The target is a bacterial N-(5'phosphoribosyl) anthranilate isomerase (PRAI) domain-containing protein.

Target sequence: MHLCDGGFLGFIRGEHDILDLMSGFQRIQLNLKFGDVEGRYDPAELVARVRENPQHQFIIQYTKDKAGLLPLLSDVPNHAVLFDESAGRGISPDSWDAPLSGHFCGYAGGMNPDNVQNNIDMIEKVANGHTTWIDMETGVRTDDHFDLDKVRRVLKIAAPYIAP

Starting minibinder: NDELSEEIEEIIEEFMELAEEFIEEYPDKKLKVILEISNIEVEFDFEEDEIEIYRSKPDDDDDDVEDVIVLRIMIFEV

Here is the predicted structure of the unmutated complex.
């Protein structure tokens, strides 16, 4: 589930309707960069809400300008970090960051069947054997619909990198 | 909407067939994939022989939650 705008602020405030929506999901992605939420919440309250909900894994959409948030989460077991410098715009970066010590990390940004090999090769160079994930949205769609053939192509390319 | 739910169920079934093909081709790989469609999250953990389906209650306010189609694939295990 991706929380943004009023949903993100409702989570920070502990609103019952937002918590009820979340109860069906294991993973909750927090989109911190977009919408009217910037500067409208206290990072300490975000950390408290994440800690108070250990039944969920919270995925922090990360850009380098948010680096100050990560130390506040370093002892929170139910968080993960998604490297997405495009902030969901579907643009691959020129380089990938190494996984952050003390954080479970994943990578997003413009991945599709045509570029995923190159992106995985770049990520492998920095991952140093750490478990990571890759994340795709528009890269597995055709005409804004789920495209299983694209997913098949991605899985076949990713197969050598999946742990035995 | 029952029609939308039926379409999503078909996508999940087709994805499950693809995952079975992957395991037959790569029987030594510990595939873990997460598919998120609308209010449904499907986790396929082939090491544990587990398929878990998570779904939220219907939402009356679409401004709180993004309607997404996201694929997450676990790679590089230590």
């Amino acid at each position: 589930m991706h929380l943004c705008d009023g949903g993100f602020l409702g989570f920070i405030r502990g609103e019952h309707d937002i918590l009820d929506l979340m109860s069906g999901f294991q993973r909750i992605q927090l989109n911190l960069k977009f919408g009217d939420v910037e500067g409208r919440y206290d990072p300490a309250e975000l950390v408290a809400r994440v800690r108070e909900n250990p039944q969920h894994q919270f995925i922090i959409q990360y850009t380098k300008d948010k680096a100050g948030l990560l130390p506040l989460l370093s002892d929170v077991p139910n968080h993960a970090v998604l490297f997405d410098e495009s902030a969901g715009r579907g643009i691959s970066p020129d380089s990938w960051d190494a996984p952050l010590s003390g954080h479970f990390c994943g990578y997003a940004g413009g991945m599709n069947p045509d570029n995923v090999q190159n992106n995985i090769d770049m990520i492998e160079k920095v991952a140093n054997g750490h478990t990571t994930w890759i994340d795709m949205e528009t890269g597995v769609r055709t005409d804004d619909h789920f495209d299983l053939d694209k997913v098949r192509r991605v899985l076949k390319i990713a197969a050598p990198y999946i742990a035995p | 909407n029952d029609e939308l739910s039926e379409e999503i169920e078909e996508i999940i079934e087709e994805f499950m067939e693809l995952a079975e093909e992957f395991i037959e081709e790569y029987p030594d790989k510990k595939l873990k994939v997460i598919l998120e469609i609308s209010n449904i999250e499907v986790e396929f953990d082939f090491e544990e022989d587990e398929i878990e389906i998570y779904r939220s209650k219907p939402d009356d306010d679409d401004d709180d939650v993004e309607d997404v189609i996201v694929l997450r694939i676990m790679i590089f295990e230590v």

All structures and binding effects described here were inferred by computation, not observed in experiments.

Round 1 tried L31N/D59N, which the calculation disfavored. Binder loop residue 31 went from grazing target L155 and I162 to grazing I162 and A163, while binder residue 59 stayed against target L21. An amide may suit these nonpolar neighbors less well than leucine, but such small contact changes explain little. The starting sequence remained the working design.

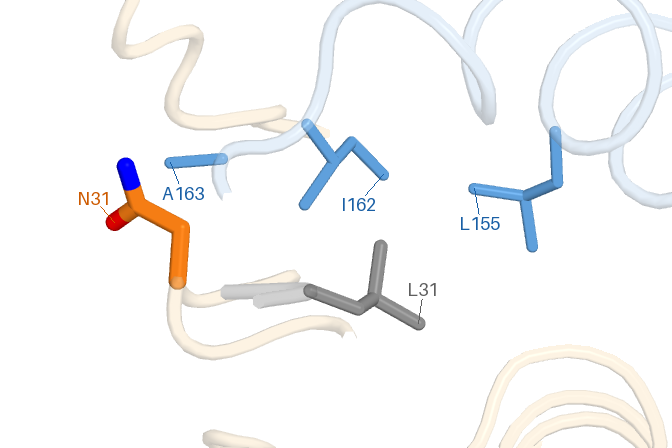
L31N near target L155, I162 and A163, with the old side chain gray, the new one orange and target residues blue. Each close-up shows one of several predicted models, with close polar atoms joined by dashes; a bond that most other predictions lack is treated as absent in the text.

In round 2, L71M/I73P was strongly disfavored. Both positions lie in the binder's fourth strand, where L71 and I73 had formed backbone hydrogen bonds with target M136 and I134. Both lost those bonds, and the binder's I69 paired with M136 instead. Proline has no backbone NH to donate, so it plausibly disrupted the strand pairing, although it was not tested alone.

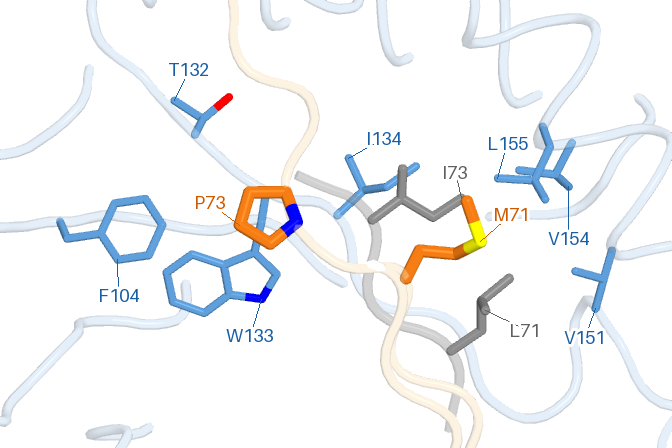
L71M/I73P with target W133, I134, V151, V154 and L155.

F15L/E43N/I75L, in round 3, was disfavored by the calculation. In the binder's first helix, residue 15 traded target V151 for F146. In its second strand, the neutral N43 replaced a salt bridge to target R27 with hydrogen bonds to Q26 and R27. Binder L75 kept its backbone bond to target T132, but its side chain moved from T132 and I134 to I120 and Y161. Any of these shifts could have contributed.

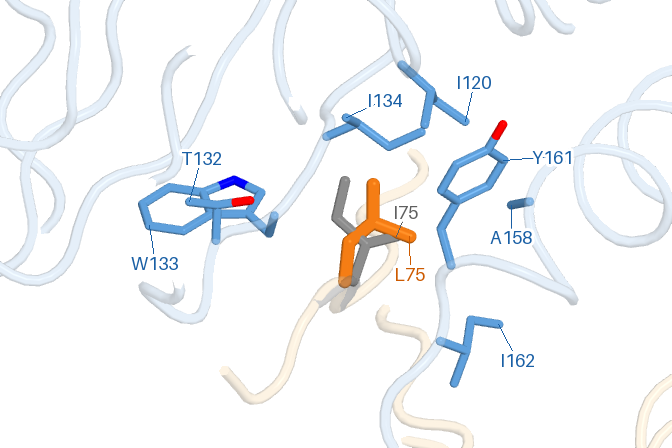
I75L among target I120, T132, I134 and Y161.

The calculation strongly disfavored round 4's E21Y/V33D, and the complex could not be modelled reliably. The binder's helical E21 had formed a salt bridge with target R152, which tyrosine cannot replace. Its V33, in the first strand, had lightly touched target L155, an unpromising neighbor for a charge.

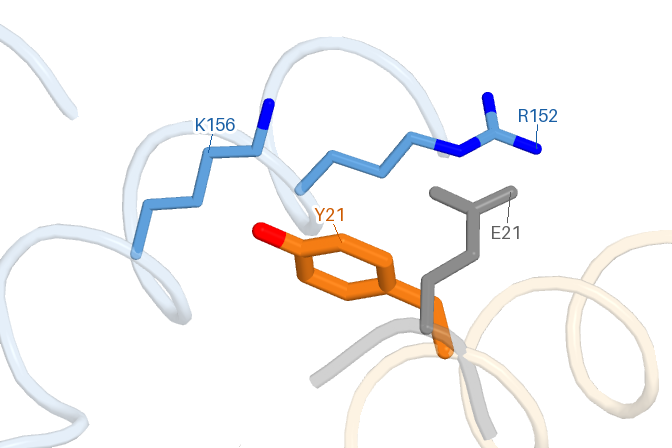
E21Y with target R152 and K156.

Round 5 combined F15L/F76Y and was disfavored. Binder residue 15 again lost target V151. The binder's F76, just past the fourth strand, had nestled among target I120, I123, E124 and Y161, with backbone hydrogen bonds to T131 and Y161. Tyrosine gave these up and lay against T131 and A163, suggesting that the largely nonpolar pocket had little room for a hydroxyl.

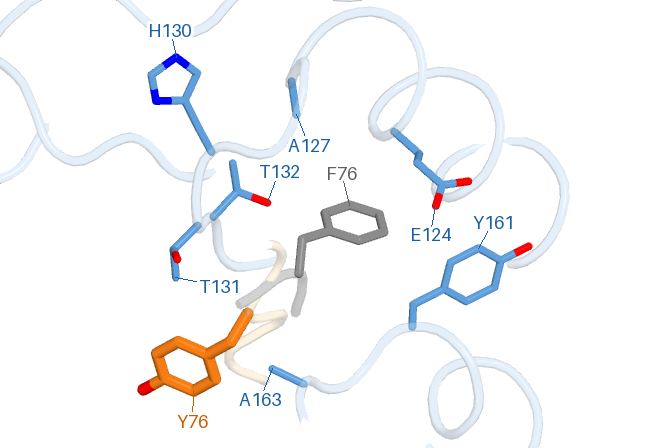
F76Y with target E124, T131, Y161 and A163.

D59P/D64Y came in round 6 and was favored by the calculation, becoming the working design. Both edits fall in the loop before the binder's fourth strand. Y64 lost a hydrogen bond to target G7, but kept the backbone pairing with C4 and contact with G7 and I18, and added G6. Binder P59 only brushed target L21. An aromatic ring may cover this uncharged patch better than aspartate, and proline may stiffen the loop, but their effects were not separated.

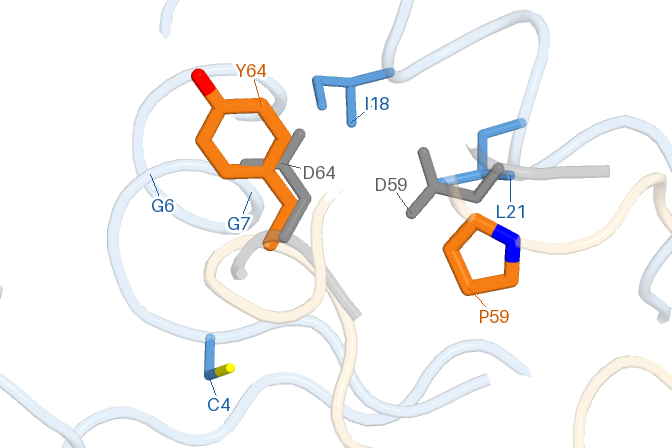
D64Y and D59P beside target C4, G6, G7, I18 and L21.

Round 7, E25W/E41R/R72Y, was strongly disfavored and yielded no trustworthy model of the complex. The binder's helical E25 had only skimmed target K156, but the other edits removed salt bridges: binder E41, in the second strand, to target R27, and binder R72, in the fourth, to target D135. R72 had also bonded to target Q29 and rested against W133. Losing both charge pairs is a likely explanation.

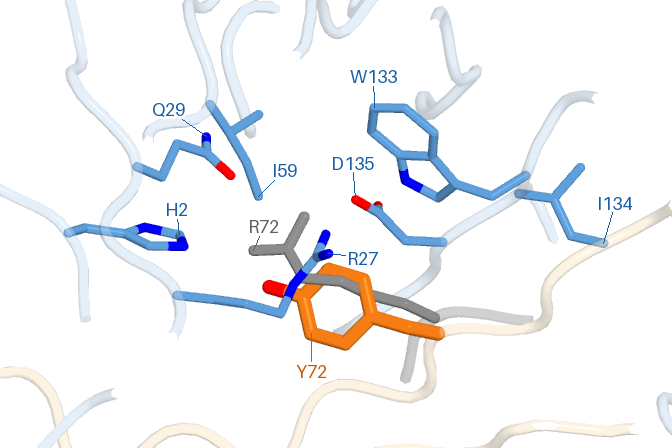
R72Y with target Q29, W133 and D135.

The calculation favored S56G/E77Q/V78N in round 8, and all three edits joined the working design. At the binder's tail, V78 had held no stable contact, whereas N78 hydrogen-bonded to the backbone of target G129 and, through its own backbone, to T131. Binder Q77 settled against target T131 and A163, while loop residue G56 loosened its contact with target F25. Neutral, polar residues may help anchor the tail, though no single edit can be credited.

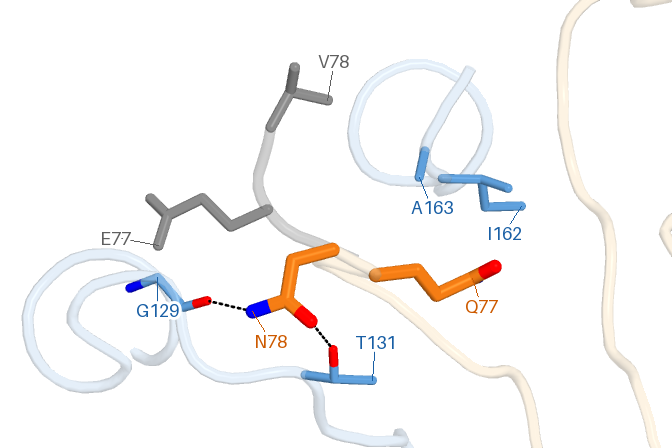
E77Q and V78N with target G129, T131 and A163, the old binder overlaid on the new pose.

In round 9, K29E/I69F was disfavored. The binder's loop residue K29 had hydrogen-bonded to the backbone of target A159 and I162, and glutamate lost both bonds. Lysine can donate to backbone carbonyls, which a carboxylate cannot. In the fourth strand, binder F69 still met target F146 and R141, but without the earlier backbone hydrogen bond to R141.

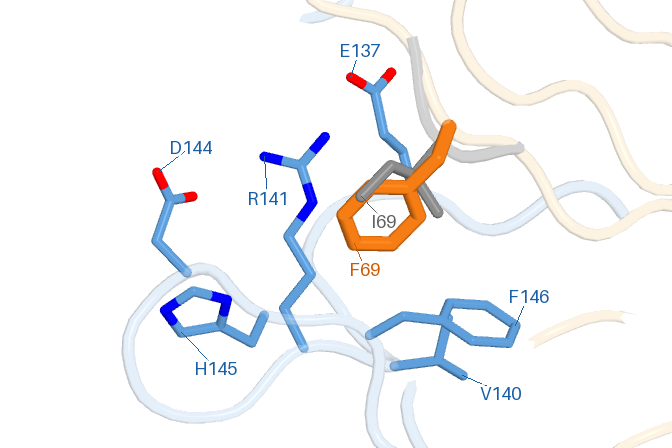
I69F near target R141 and F146.

Round 10 introduced K30G/E41G, which the calculation strongly disfavored. Binder loop residue 30 kept its backbone pairing with target A163 but no longer lay against P164. Binder G41 lost every stable contact, including the salt bridge to target R27 and hydrogen bonds to the Q26 and R27 backbone. Besides removing side chains, the glycines may have made the binder more flexible.

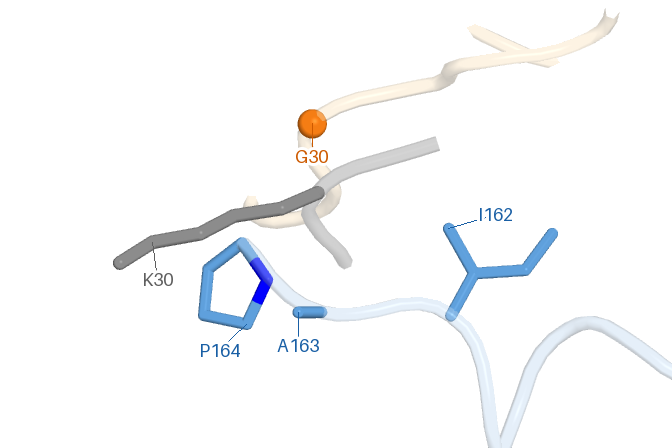
K30G beside target I162, A163 and P164.

F15L/Y26M/I75E was strongly disfavored in round 11. Binder L15 contacted target L148, and binder loop residue M26 added target P160 to the existing A159 contact. The larger change was at binder position 75, where glutamate left target T132 and Y161 for F104 and T131, and its backbone paired with A163 instead of T132. A charge in this nonpolar spot may have pulled the strand's end out of place.

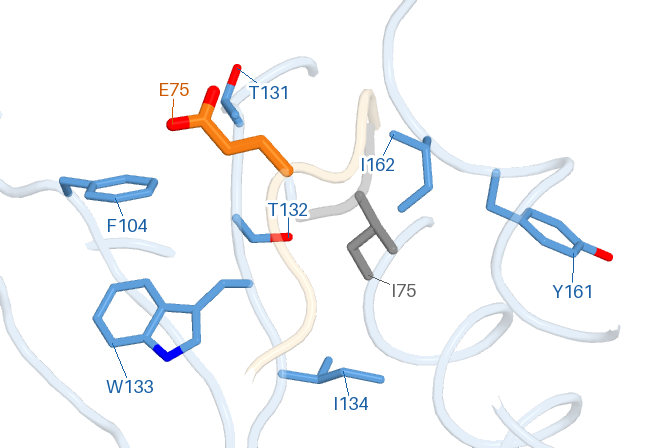
I75E with target F104, T131, T132 and Y161.

Round 12's E36D/V65I was favored by the calculation and carried into the working design. In the binder's first strand, the shorter D36 kept the hydrogen bond to the backbone of target M1 and also bonded to and rested against H2. Binder loop residue 65 stayed against target M1, now with a slightly larger hydrophobic side chain. Together they may fit the target's N-terminus more snugly.

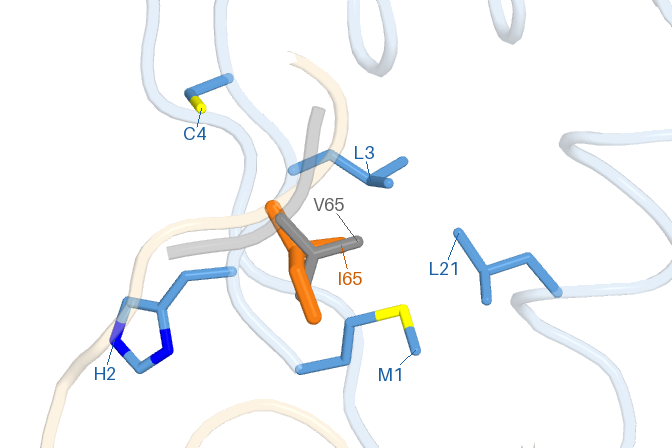
V65I beside target M1, H2 and L21.

The calculation strongly disfavored E14Q/E41R/Q77K in round 13. The binder's helical residue 14 still met target L148, and its K77 kept target A163 while adding T131. Binder R41, however, put a positive charge beside target R27, where glutamate had made a salt bridge. Repulsion is the likeliest reading, although binder D36 also lost its bonds to target M1 and H2.

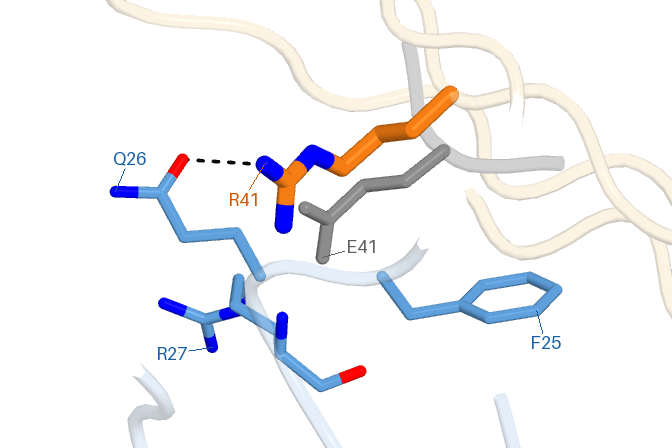
E41R with target F25, Q26 and R27.

Round 14, V68P/M74E, was disfavored. Binder loop residue 68 kept target H2 but lost E137. In the fourth strand, the binder's M74 had spread across target F104, T131 and W133, whereas glutamate reached only F104. That aromatic surface probably suits a flexible, nonpolar side chain better than a charged one.

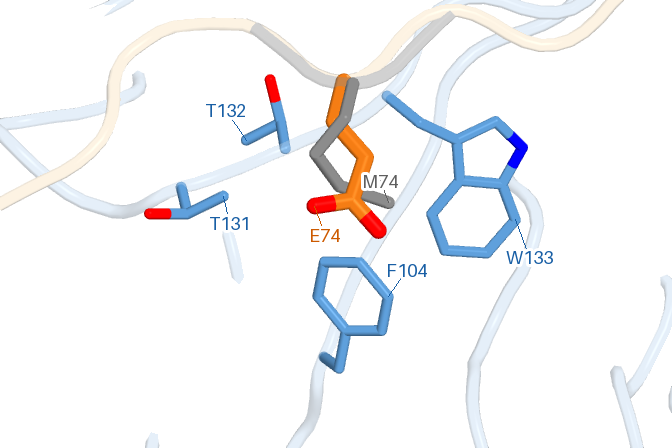
M74E with target F104, T131 and W133.

For round 15, the edits were K29E/K57E, and the calculation disfavored them. Binder loop residue 57 was peripheral before and after, brushing target L21, though lysine had also been near D20. As in round 9, binder E29 lost the bonds to target A159 and I162, and neighboring K30 lost its pairing with target A163. The repetition suggests that K29 helps secure the target's C-terminus.

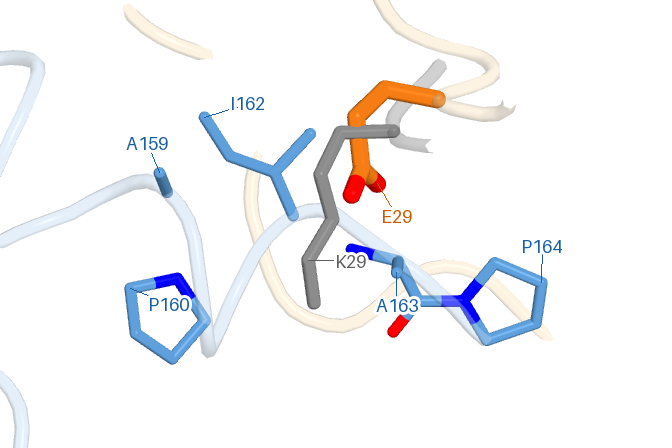
K29E near target A159, I162 and A163.

Y54L/V68Y/I75W, in round 16, was strongly disfavored by the calculation. In the binder's third strand, Y54 had bonded to the backbone of target S23 and covered G24 and F25, while leucine made only glancing contacts. Binder Y68 gained target M1 and a bond to H2 but lost E137. Binder W75 retained its backbone bond to target T132 yet lost side-chain contact with T132 and Y161, perhaps because the ring was too bulky.

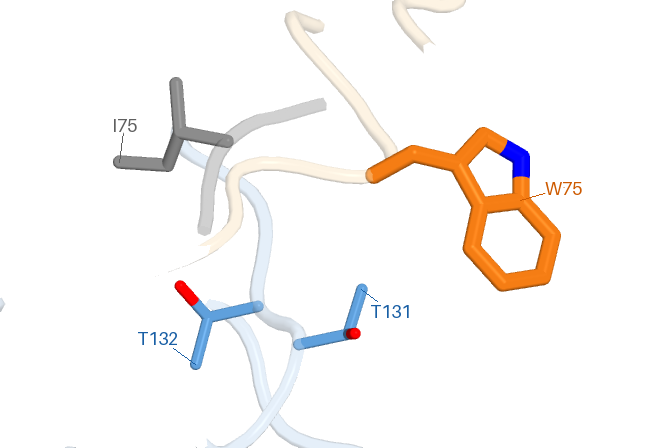
I75W with target T131 and T132, the old binder overlaid on the new pose.

In round 17, E41A/K57V/V68S was strongly disfavored. Binder A41 still touched target F25 but lost the R27 salt bridge and the bonds to the Q26 and R27 backbone. Binder V57 remained peripheral, and the small, polar S68 only grazed target H2 and E137, where valine had sat firmly. Every replacement of binder E41 fared badly, which points to its charge, though each came with other edits.

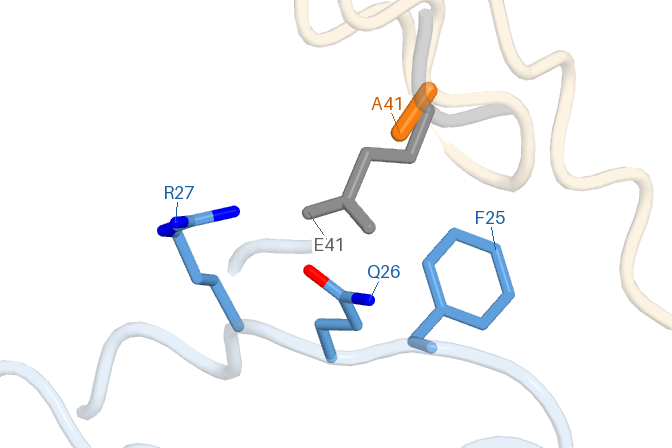
E41A with target F25, Q26 and R27.

The best design overall was the one from round 12, carrying E36D/S56G/D59P/D64Y/V65I/E77Q/V78N. The calculation strongly favored it over the start and predicted its interface with confidence.

Final sequence: NDELSEEIEEIIEEFMELAEEFIEEYPDKKLKVILDISNIEVEFDFEEDEIEIYRGKPPDDDDYIEDVIVLRIMIFQN

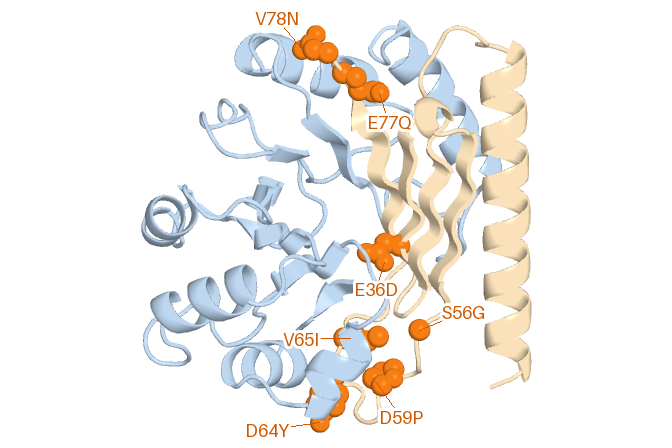
The final complex, with the target pale blue, the binder pale orange and side chains that differ from the start as orange spheres.

Against this target, the predictions favor a binder strand whose L71, I73 and I75 pair with the backbone of target M136, I134 and T132. They favor nonpolar side chains there and at binder position 74, phenylalanine at 76 for the pocket by target I120 and Y161, and helix residues L18 and F22 over target L155. The preferred charges are binder E41 and E43 facing target R27, E21 facing R152, R72 facing D135, and K29 reaching the backbone of A159 and I162. At the edges, the favored combinations put binder Y64 over target G6, G7 and I18, D36 and I65 at the target's N-terminus, and a neutral, polar tail beside T131.

Since edits always came in groups, each preference is an inference. The predictions argue against proline within the pairing strand, acids at binder positions 29, 74 or 75, tryptophan at 75, tyrosine at 76, and removing or reversing the negative charge opposite target R27.